A methionine on a helix, with two isoleucines nearby, marks the binding site on this target, a bacterial HTH merR-type domain-containing protein. The site also includes lysines, an arginine and a loop bearing an aspartate.

Target sequence: MQRIPEEVLDRIEREHAQGITSSDILELFAAHGIKFSEATLRKYVQLGLLPRSVRVGRKGKHQGSQGMYPATVVRQVQRIKEMMAQDYTIEEIQREFLFVRGDIEELERTMAKVFNALRDAAKDRRSETSGRAIAQDLASAESLARELVAKLALIEERLMAQARLTKQAASS

Starting minibinder, 67 residues: SFELLADALEAMDPDLVAWLQRQMENGGPPYAGRIYEEFLEDTMRDVLEDWRRRARSGESPSRSRSR

Predicted starting complex, target first:
Amino acid sequence: MQRIPEEVLDRIEREHAQGITSSDILELFAAHGIKFSEATLRKYVQLGLLPRSVRVGRKGKHQGSQGMYPATVVRQVQRIKEMMAQDYTIEEIQREFLFVRGDIEELERTMAKVFNALRDAAKDRRSETSGRAIAQDLASAESLARELVAKLALIEERLMAQARLTKQAASS
Amino acid sequence: SFELLADALEAMDPDLVAWLQRQMENGGPPYAGRIYEEFLEDTMRDVLEDWRRRARSGESPSRSRSR
Repeated sequence: MQRIPEEVLDRIEREHAQGITSSDILELFAAHGIKFSEATLRKYVQLGLLPRSVRVGRKGKHQGSQGMYPATVVRQVQRIKEMMAQDYTIEEIQREFLFVRGDIEELERTMAKVFNALRDAAKDRRSETSGRAIAQDLASAESLARELVAKLALIEERLMAQARLTKQAASS
Repeated sequence: SFELLADALEAMDPDLVAWLQRQMENGGPPYAGRIYEEFLEDTMRDVLEDWRRRARSGESPSRSRSR
């Protein structure tokens, strides 16, 4: 089975830290002689083996919709192909690829964008009577958001640990 | 058409196809056959879109499938 070298995967993840398009993913696999198509990518997402893309909506003739994926998707596709070659079931592959981590990270990024926008708006209105209350509410909301992300990450870690224990018990 | 189906079958990811076939044979998820059919349909749609794109660009057919 042909593979993308680890050093290339690392480079792609650094270069595309903000995300990678489906076109770039397909070109990368083609450059390494690995058959991979848009249909296969969509099917992996539908099966719950990859995170959904975030659509980058741009107004522009013939821009089309751009699906932006976390750059780690390239590594994930390669691992999925390897697990399929080893006859893992869909349930086993889905357990390996618990994708709430990526969704949690996206949630955190989206909340940060909202907080930044609200903070900027508050600067424009700092002379208004409610300026201090708005600043305090914003700070409180940011604290709650950090707690929420931490809780979600903890739940994910417990689910991953539970899955590992179940697999070890079956093999013993 | 036969040509659309043949191109789609050739374009399908062989790893995914082989895995789905084994899932159907080994008592895997009861819907592996449905997943295969959906994958084939999606692939045929992509191939057809590619044919339409080539036709719009006026690209010469350089490969014949009739052989």

Every structure and binding outcome here was computed, and none was measured.

At the start, the binder's second helix laid L16 and W19 against that methionine, target M84, while binder R22 paired with target D87. The third helix set I35 on target L47 and F39 on target A39 and K43, and its E38 and D46 formed salt bridges with target K43 and R42. This design was the first lead, and all mutations were in the binder.

Trial 1 introduced M to L at position 12, W to K at position 19 and E to S at position 38, a large setback for predicted binding. The variant could not be placed reliably on the target. Binder M12 had made no steady contact, but W19 had covered target M84, I90 and I93, and E38 had paired with target K43. A charge on that nonpolar patch and a lost salt bridge were both plausible causes.

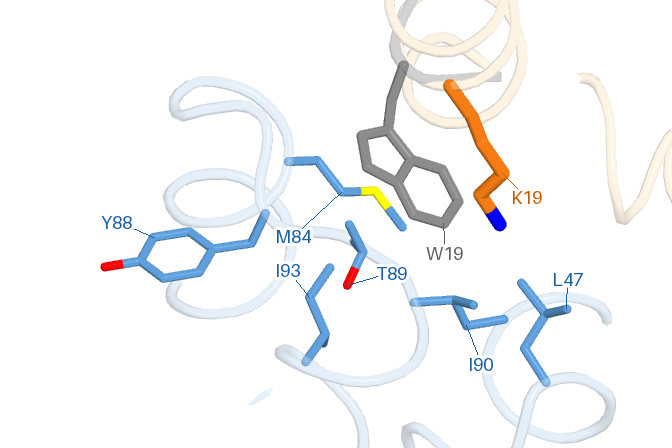
W to K at position 19, overlaid on the earlier pose, with the old side chain gray, the new one orange and target residues, including M84, I90 and I93, blue. Here and below, any dashes link polar atoms that lie close in one sampled model; a bond that most other predictions lack is treated as absent in the text.

Trial 2, E to Q at position 38, was a computed regression from the current lead. No dependable binding arrangement emerged. Glutamine keeps glutamate's size but drops its charge, which suggested that attraction to target K43 mattered.

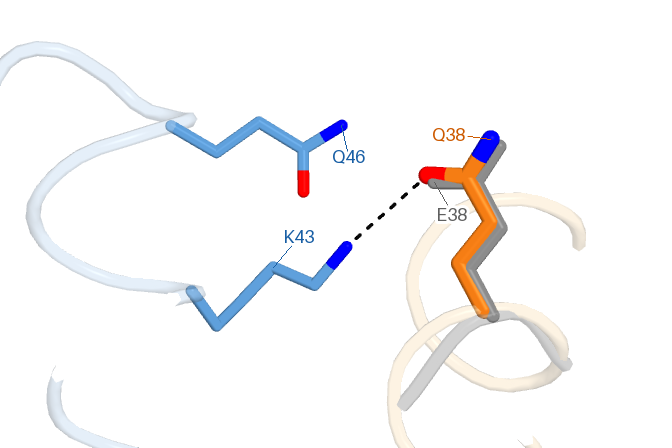
E to Q at position 38, with target K43 and Q46.

In trial 3, R to P at position 22 was expected to lower affinity. The arginine had bridged to target D87 and hydrogen-bonded to the backbone of target M84. Proline can do neither and tends to disrupt helices, which may explain why the binder's placement became uncertain.

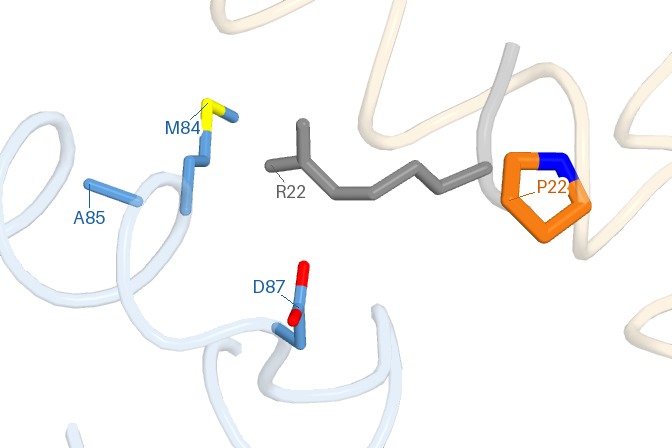
R to P at position 22, with target M84, A85 and D87.

Trial 4, I to R at position 35, weakened modelled binding. The isoleucine had rested on target L47, whereas the variant had no convincing fit. Arginine probably suited neither that nonpolar surface nor the positive charge of nearby target K43.

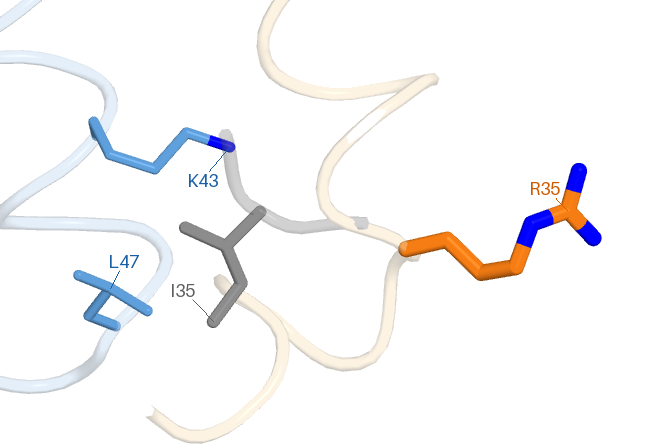
I to R at position 35, overlaid on the earlier pose beside target K43 and L47.

With Q to N at position 23, in trial 5, predicted binding was weaker than in the current lead. The glutamine had only grazed target residues D87 through I90, yet shortening it left the complex ill defined. Such light contacts did not explain the loss.

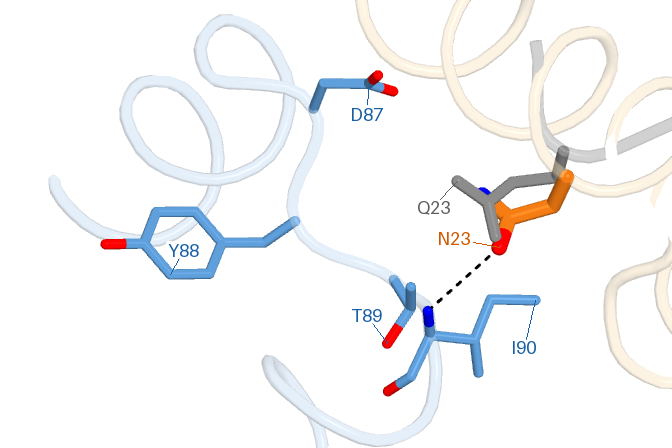
Q to N at position 23, with target D87 through I90.

In trial 6, W to Y at position 19 seemed to enhance computed affinity. The smaller ring gave up target I93 but stayed against M84 and I90. It kept the hydrogen bond to the target backbone at Y88 and added one at I90. A tyrosine hydroxyl can both donate and accept hydrogen bonds, so it probably matched this backbone better than tryptophan did. The variant became the current lead.

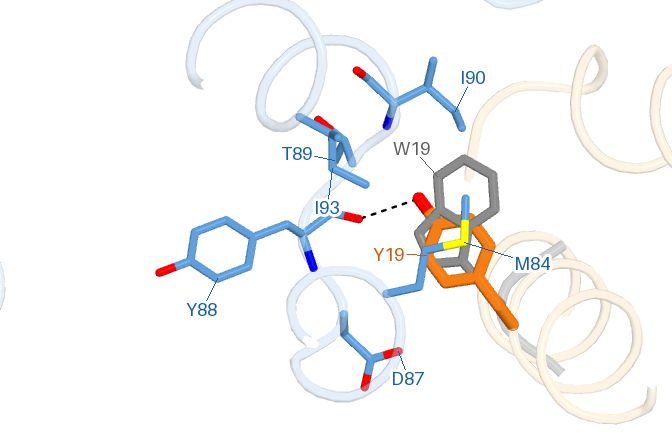
W to Y at position 19, with target M84, Y88, I90 and I93.

Introduced in trial 7, L to F at position 16 was about neutral for predicted binding. The ring retained leucine's contacts with target Y44 and M84 and also reached K43. The broader contact brought no clear benefit, so leucine stayed.

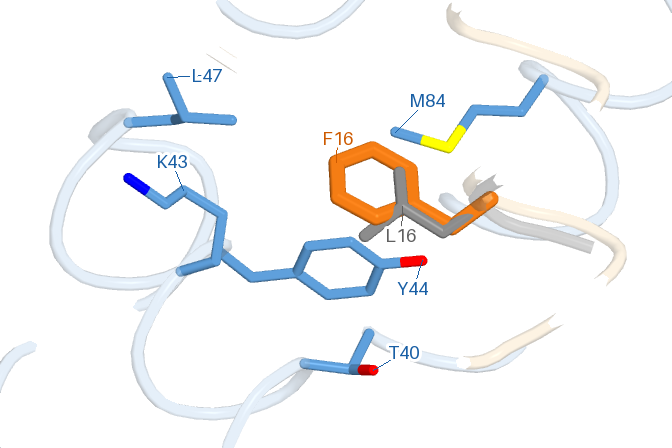
L to F at position 16, with target K43, Y44 and M84.

Trial 8 combined L to P at position 16, Q to M at position 23 and F to L at position 39, a steep predicted regression. Binder L16 had touched target Y44 and M84, F39 had lain on target A39 and T40, and Q23 had skimmed the target loop. No reliable complex remained. Proline in the second helix was a reasonable suspect, though its effect was not isolated.

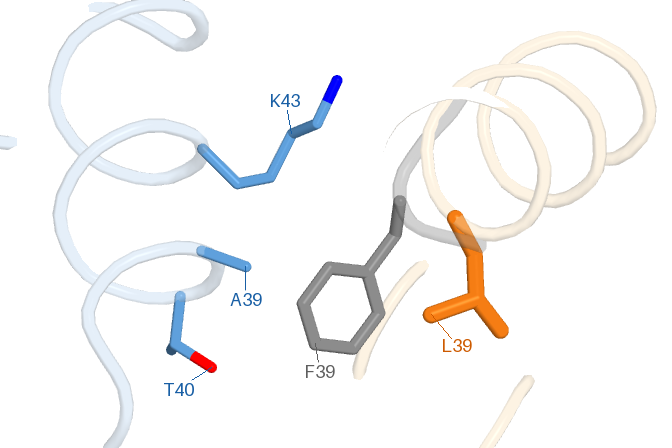
F to L at position 39, overlaid on the earlier pose beside target A39, T40 and K43.

In trial 9, D to H at position 46 lowered the expected affinity. Histidine lay against target R42 and hydrogen-bonded to it, but the salt bridge was gone. A new bridge between binder D42 and target K43 apparently did not compensate, suggesting that R42 was best met by a negative charge.

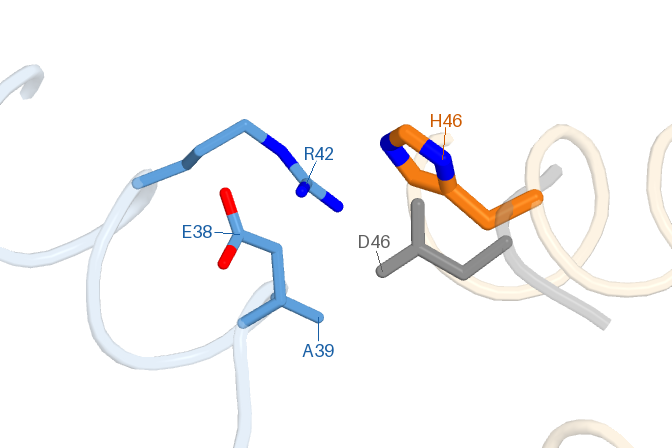
D to H at position 46, with target E38, A39 and R42.

Trial 10, A to Y at position 32, strengthened modelled binding. The alanine, on the third helix, had made no lasting contact, whereas tyrosine reached target I90 and hydrogen-bonded to its backbone. Binder Q23 also gained a hydrogen bond to target D87, while binder R22 lost its packing there but kept its salt bridge. The gain probably came from extending the interface around I90. This variant, carrying Y19 and Y32, became the current lead.

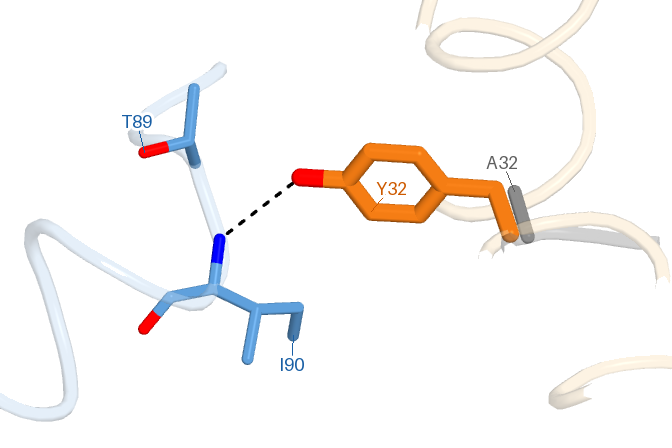
A to Y at position 32, with target T89 and I90.

With Y to E at position 19, in trial 11, predicted binding was far weaker. The tyrosine had combined backbone hydrogen bonds with packing against target M84, Y88 and I90, and without it the binder found no settled position. Glutamate lacks the ring, and its charge would likely be costly to bury there.

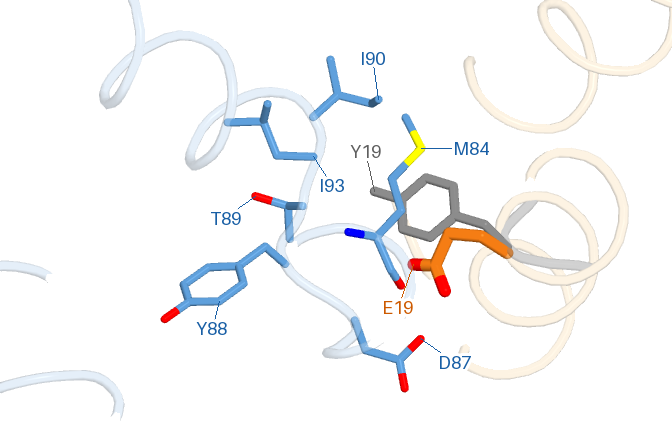
Y to E at position 19, overlaid on the earlier pose beside target M84, Y88 and I90.

In trial 12, L to M at position 16, Y to R at position 19 and E to W at position 38 seemed to diminish computed affinity greatly. The variant had no trustworthy placement. It altered a contact with target M84, removed the ring beside target I90 and took away the charge facing target K43. Earlier single mutations pointed toward positions 19 and 38, but their shares could not be separated.

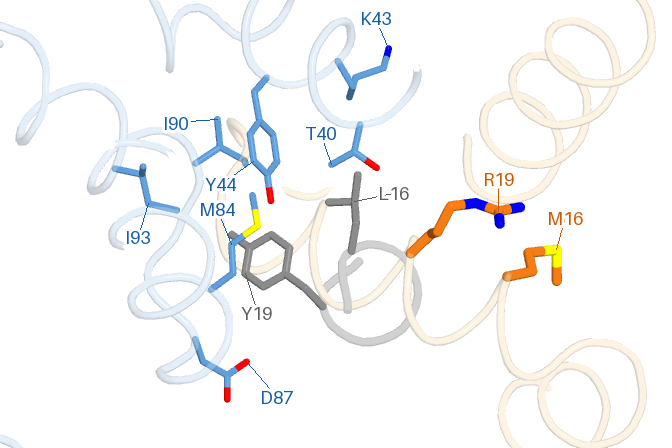
Y to R at position 19 and L to M at position 16, overlaid on the earlier pose beside target Y44, M84 and I90.

Trial 13 introduced I to Y at position 35, E to Q at position 38 and F to W at position 39, a large setback for predicted binding. Binder Y35 reached target I90 as well as L47, and W39 added a hydrogen bond to target T40. However, the salt bridge to target K43 became a hydrogen bond, and binder Y19 lost its packing against target I90. Crowding and the missing charge may have outweighed the added contacts.

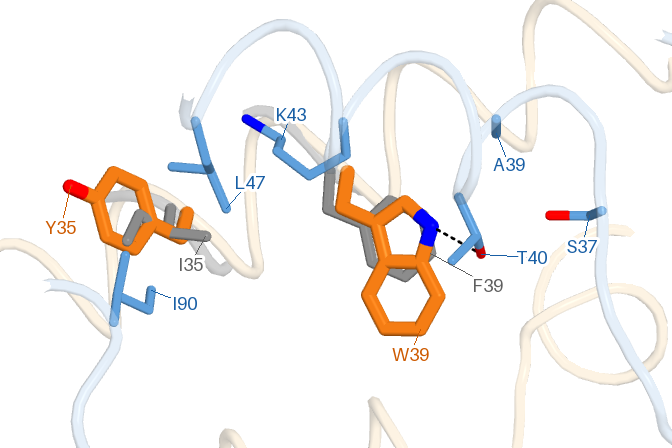
F to W at position 39 and I to Y at position 35, with target T40, K43, L47 and I90.

Trial 14, with Y to L at position 19, Q to N at position 23 and T to I at position 43, was a major computed regression. How this variant would sit was unclear. Leucine could not supply tyrosine's hydrogen bonds, and asparagine may have been too short to reach target D87 as glutamine had. Binder T43 had only brushed target A39.

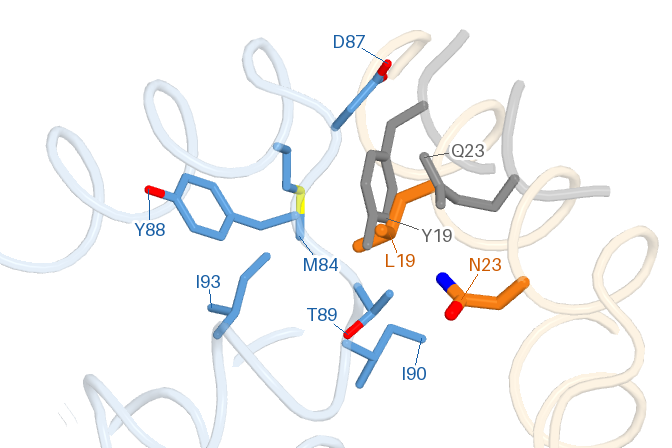
Y to L at position 19 and Q to N at position 23, with target M84, D87 and I90.

In trial 15, F to Y at position 39 was expected to leave affinity about the same. The ring stayed on target A39 and K43 and gained packing and a hydrogen bond with T40. Such a bond may only repay the cost of taking a hydroxyl out of water. The current lead was retained.

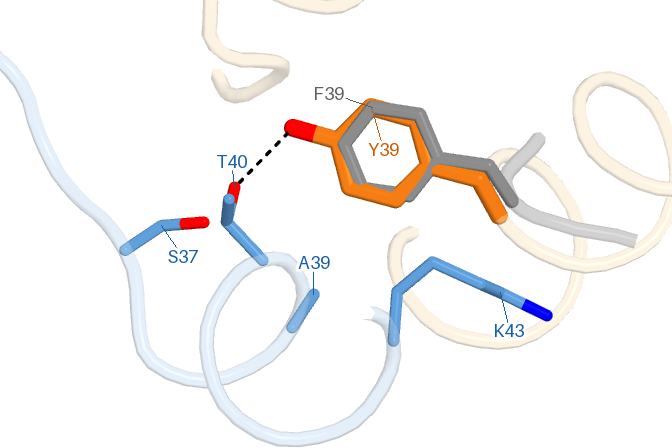
F to Y at position 39, with target A39, T40 and K43.

Trial 16, with L to P at position 16, R to I at position 22 and Q to M at position 23, severely weakened modelled binding. The original residues had engaged target M84 and D87, and their replacements gave no credible complex. A distorted helix and the loss of polar partners for D87 could both have contributed.

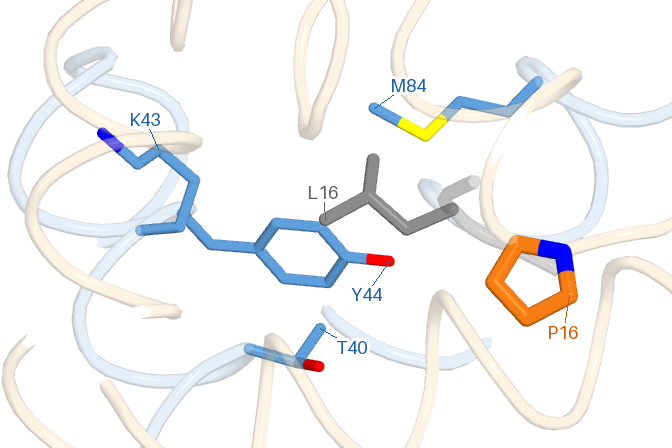
L to P at position 16, overlaid on the earlier pose beside target Y44 and M84.

With L to F at position 16, P to E at position 30 and F to Y at position 39, in trial 17, predicted binding was stronger than in the current lead. Where leucine had touched only target M84, F16 also met T40, K43 and Y44. Binder Y39 again hydrogen-bonded to target T40, and position 30 made no steady contact before or after. Each aromatic mutation had been neutral alone, so they may have cooperated around T40, or replacing proline may have helped the third helix. All three were carried forward.

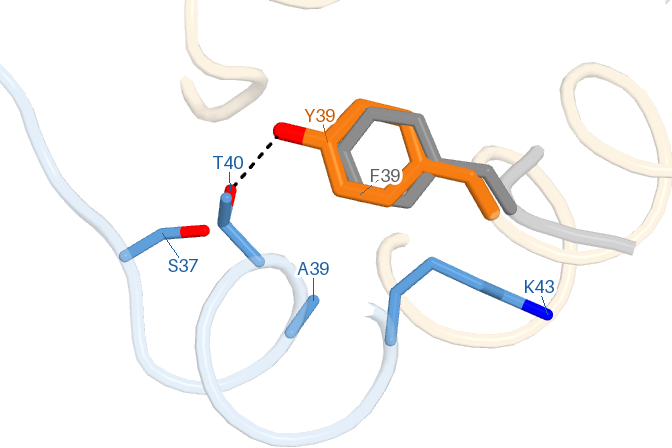
F to Y at position 39, with target S37, A39, T40 and K43.

In trial 18, I to W at position 35 seemed to diminish computed affinity sharply. Tryptophan touched target K43 and L47 just as isoleucine had, and binder D13 gained contact with target T40. The contacts did not account for the drop, although a bulky ring may have fitted poorly.

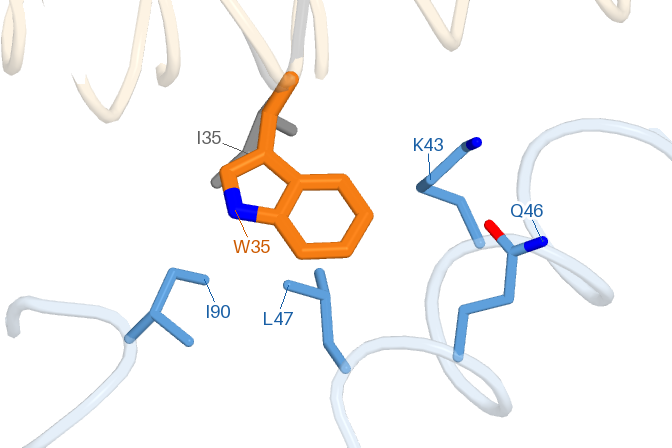
I to W at position 35, with target K43, Q46, L47 and I90.

Introduced in trial 19, E to R at position 37 was roughly neutral for predicted binding. Neither side chain engaged the target steadily from this third-helix position, which probably explained why reversing the charge was tolerated. The mutation was not kept.

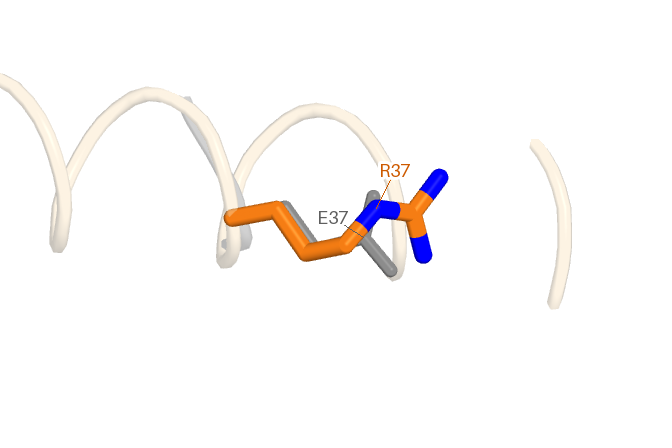
E to R at position 37, with no target residue near enough to show.

The best design was that of trial 17, with predicted binding far better than at the start. It carried the new residues F16, Y19, E30, Y32 and Y39.

Final sequence: SFELLADALEAMDPDFVAYLQRQMENGGPEYYGRIYEEYLEDTMRDVLEDWRRRARSGESPSRSRSR

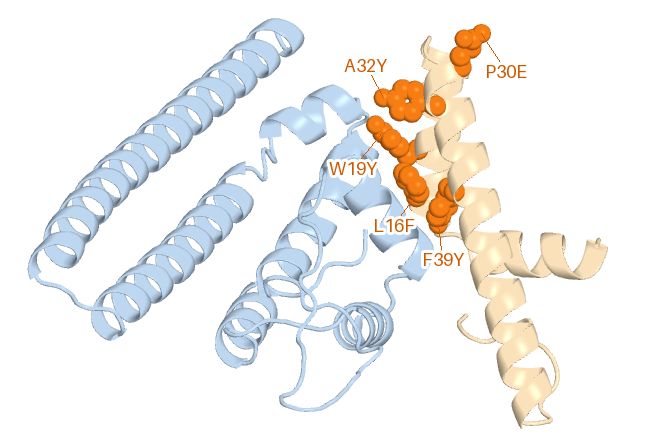
The final complex, with the target pale blue, the binder pale orange and side chains that differ from the start as orange spheres.

For this target, the predictions favored tyrosines at binder positions 19 and 32, where a ring could cover target I90 while a hydroxyl bonded to the backbone. Around them, they favored matched polar partners: binder R22 and Q23 for target D87, binder E38 for target K43, and binder D46 for target R42. Position 35 did best with a compact, nonpolar isoleucine against target L47. Binder F16 and Y39 were tolerated singly and improved the prediction only as a set with E30. The changes to avoid, by these predictions, were a charge at position 19, a charged or bulky residue at 35, proline at the second helix's contact positions 16 and 22, a shorter amide at 23, and loss of the acids at 38 and 46.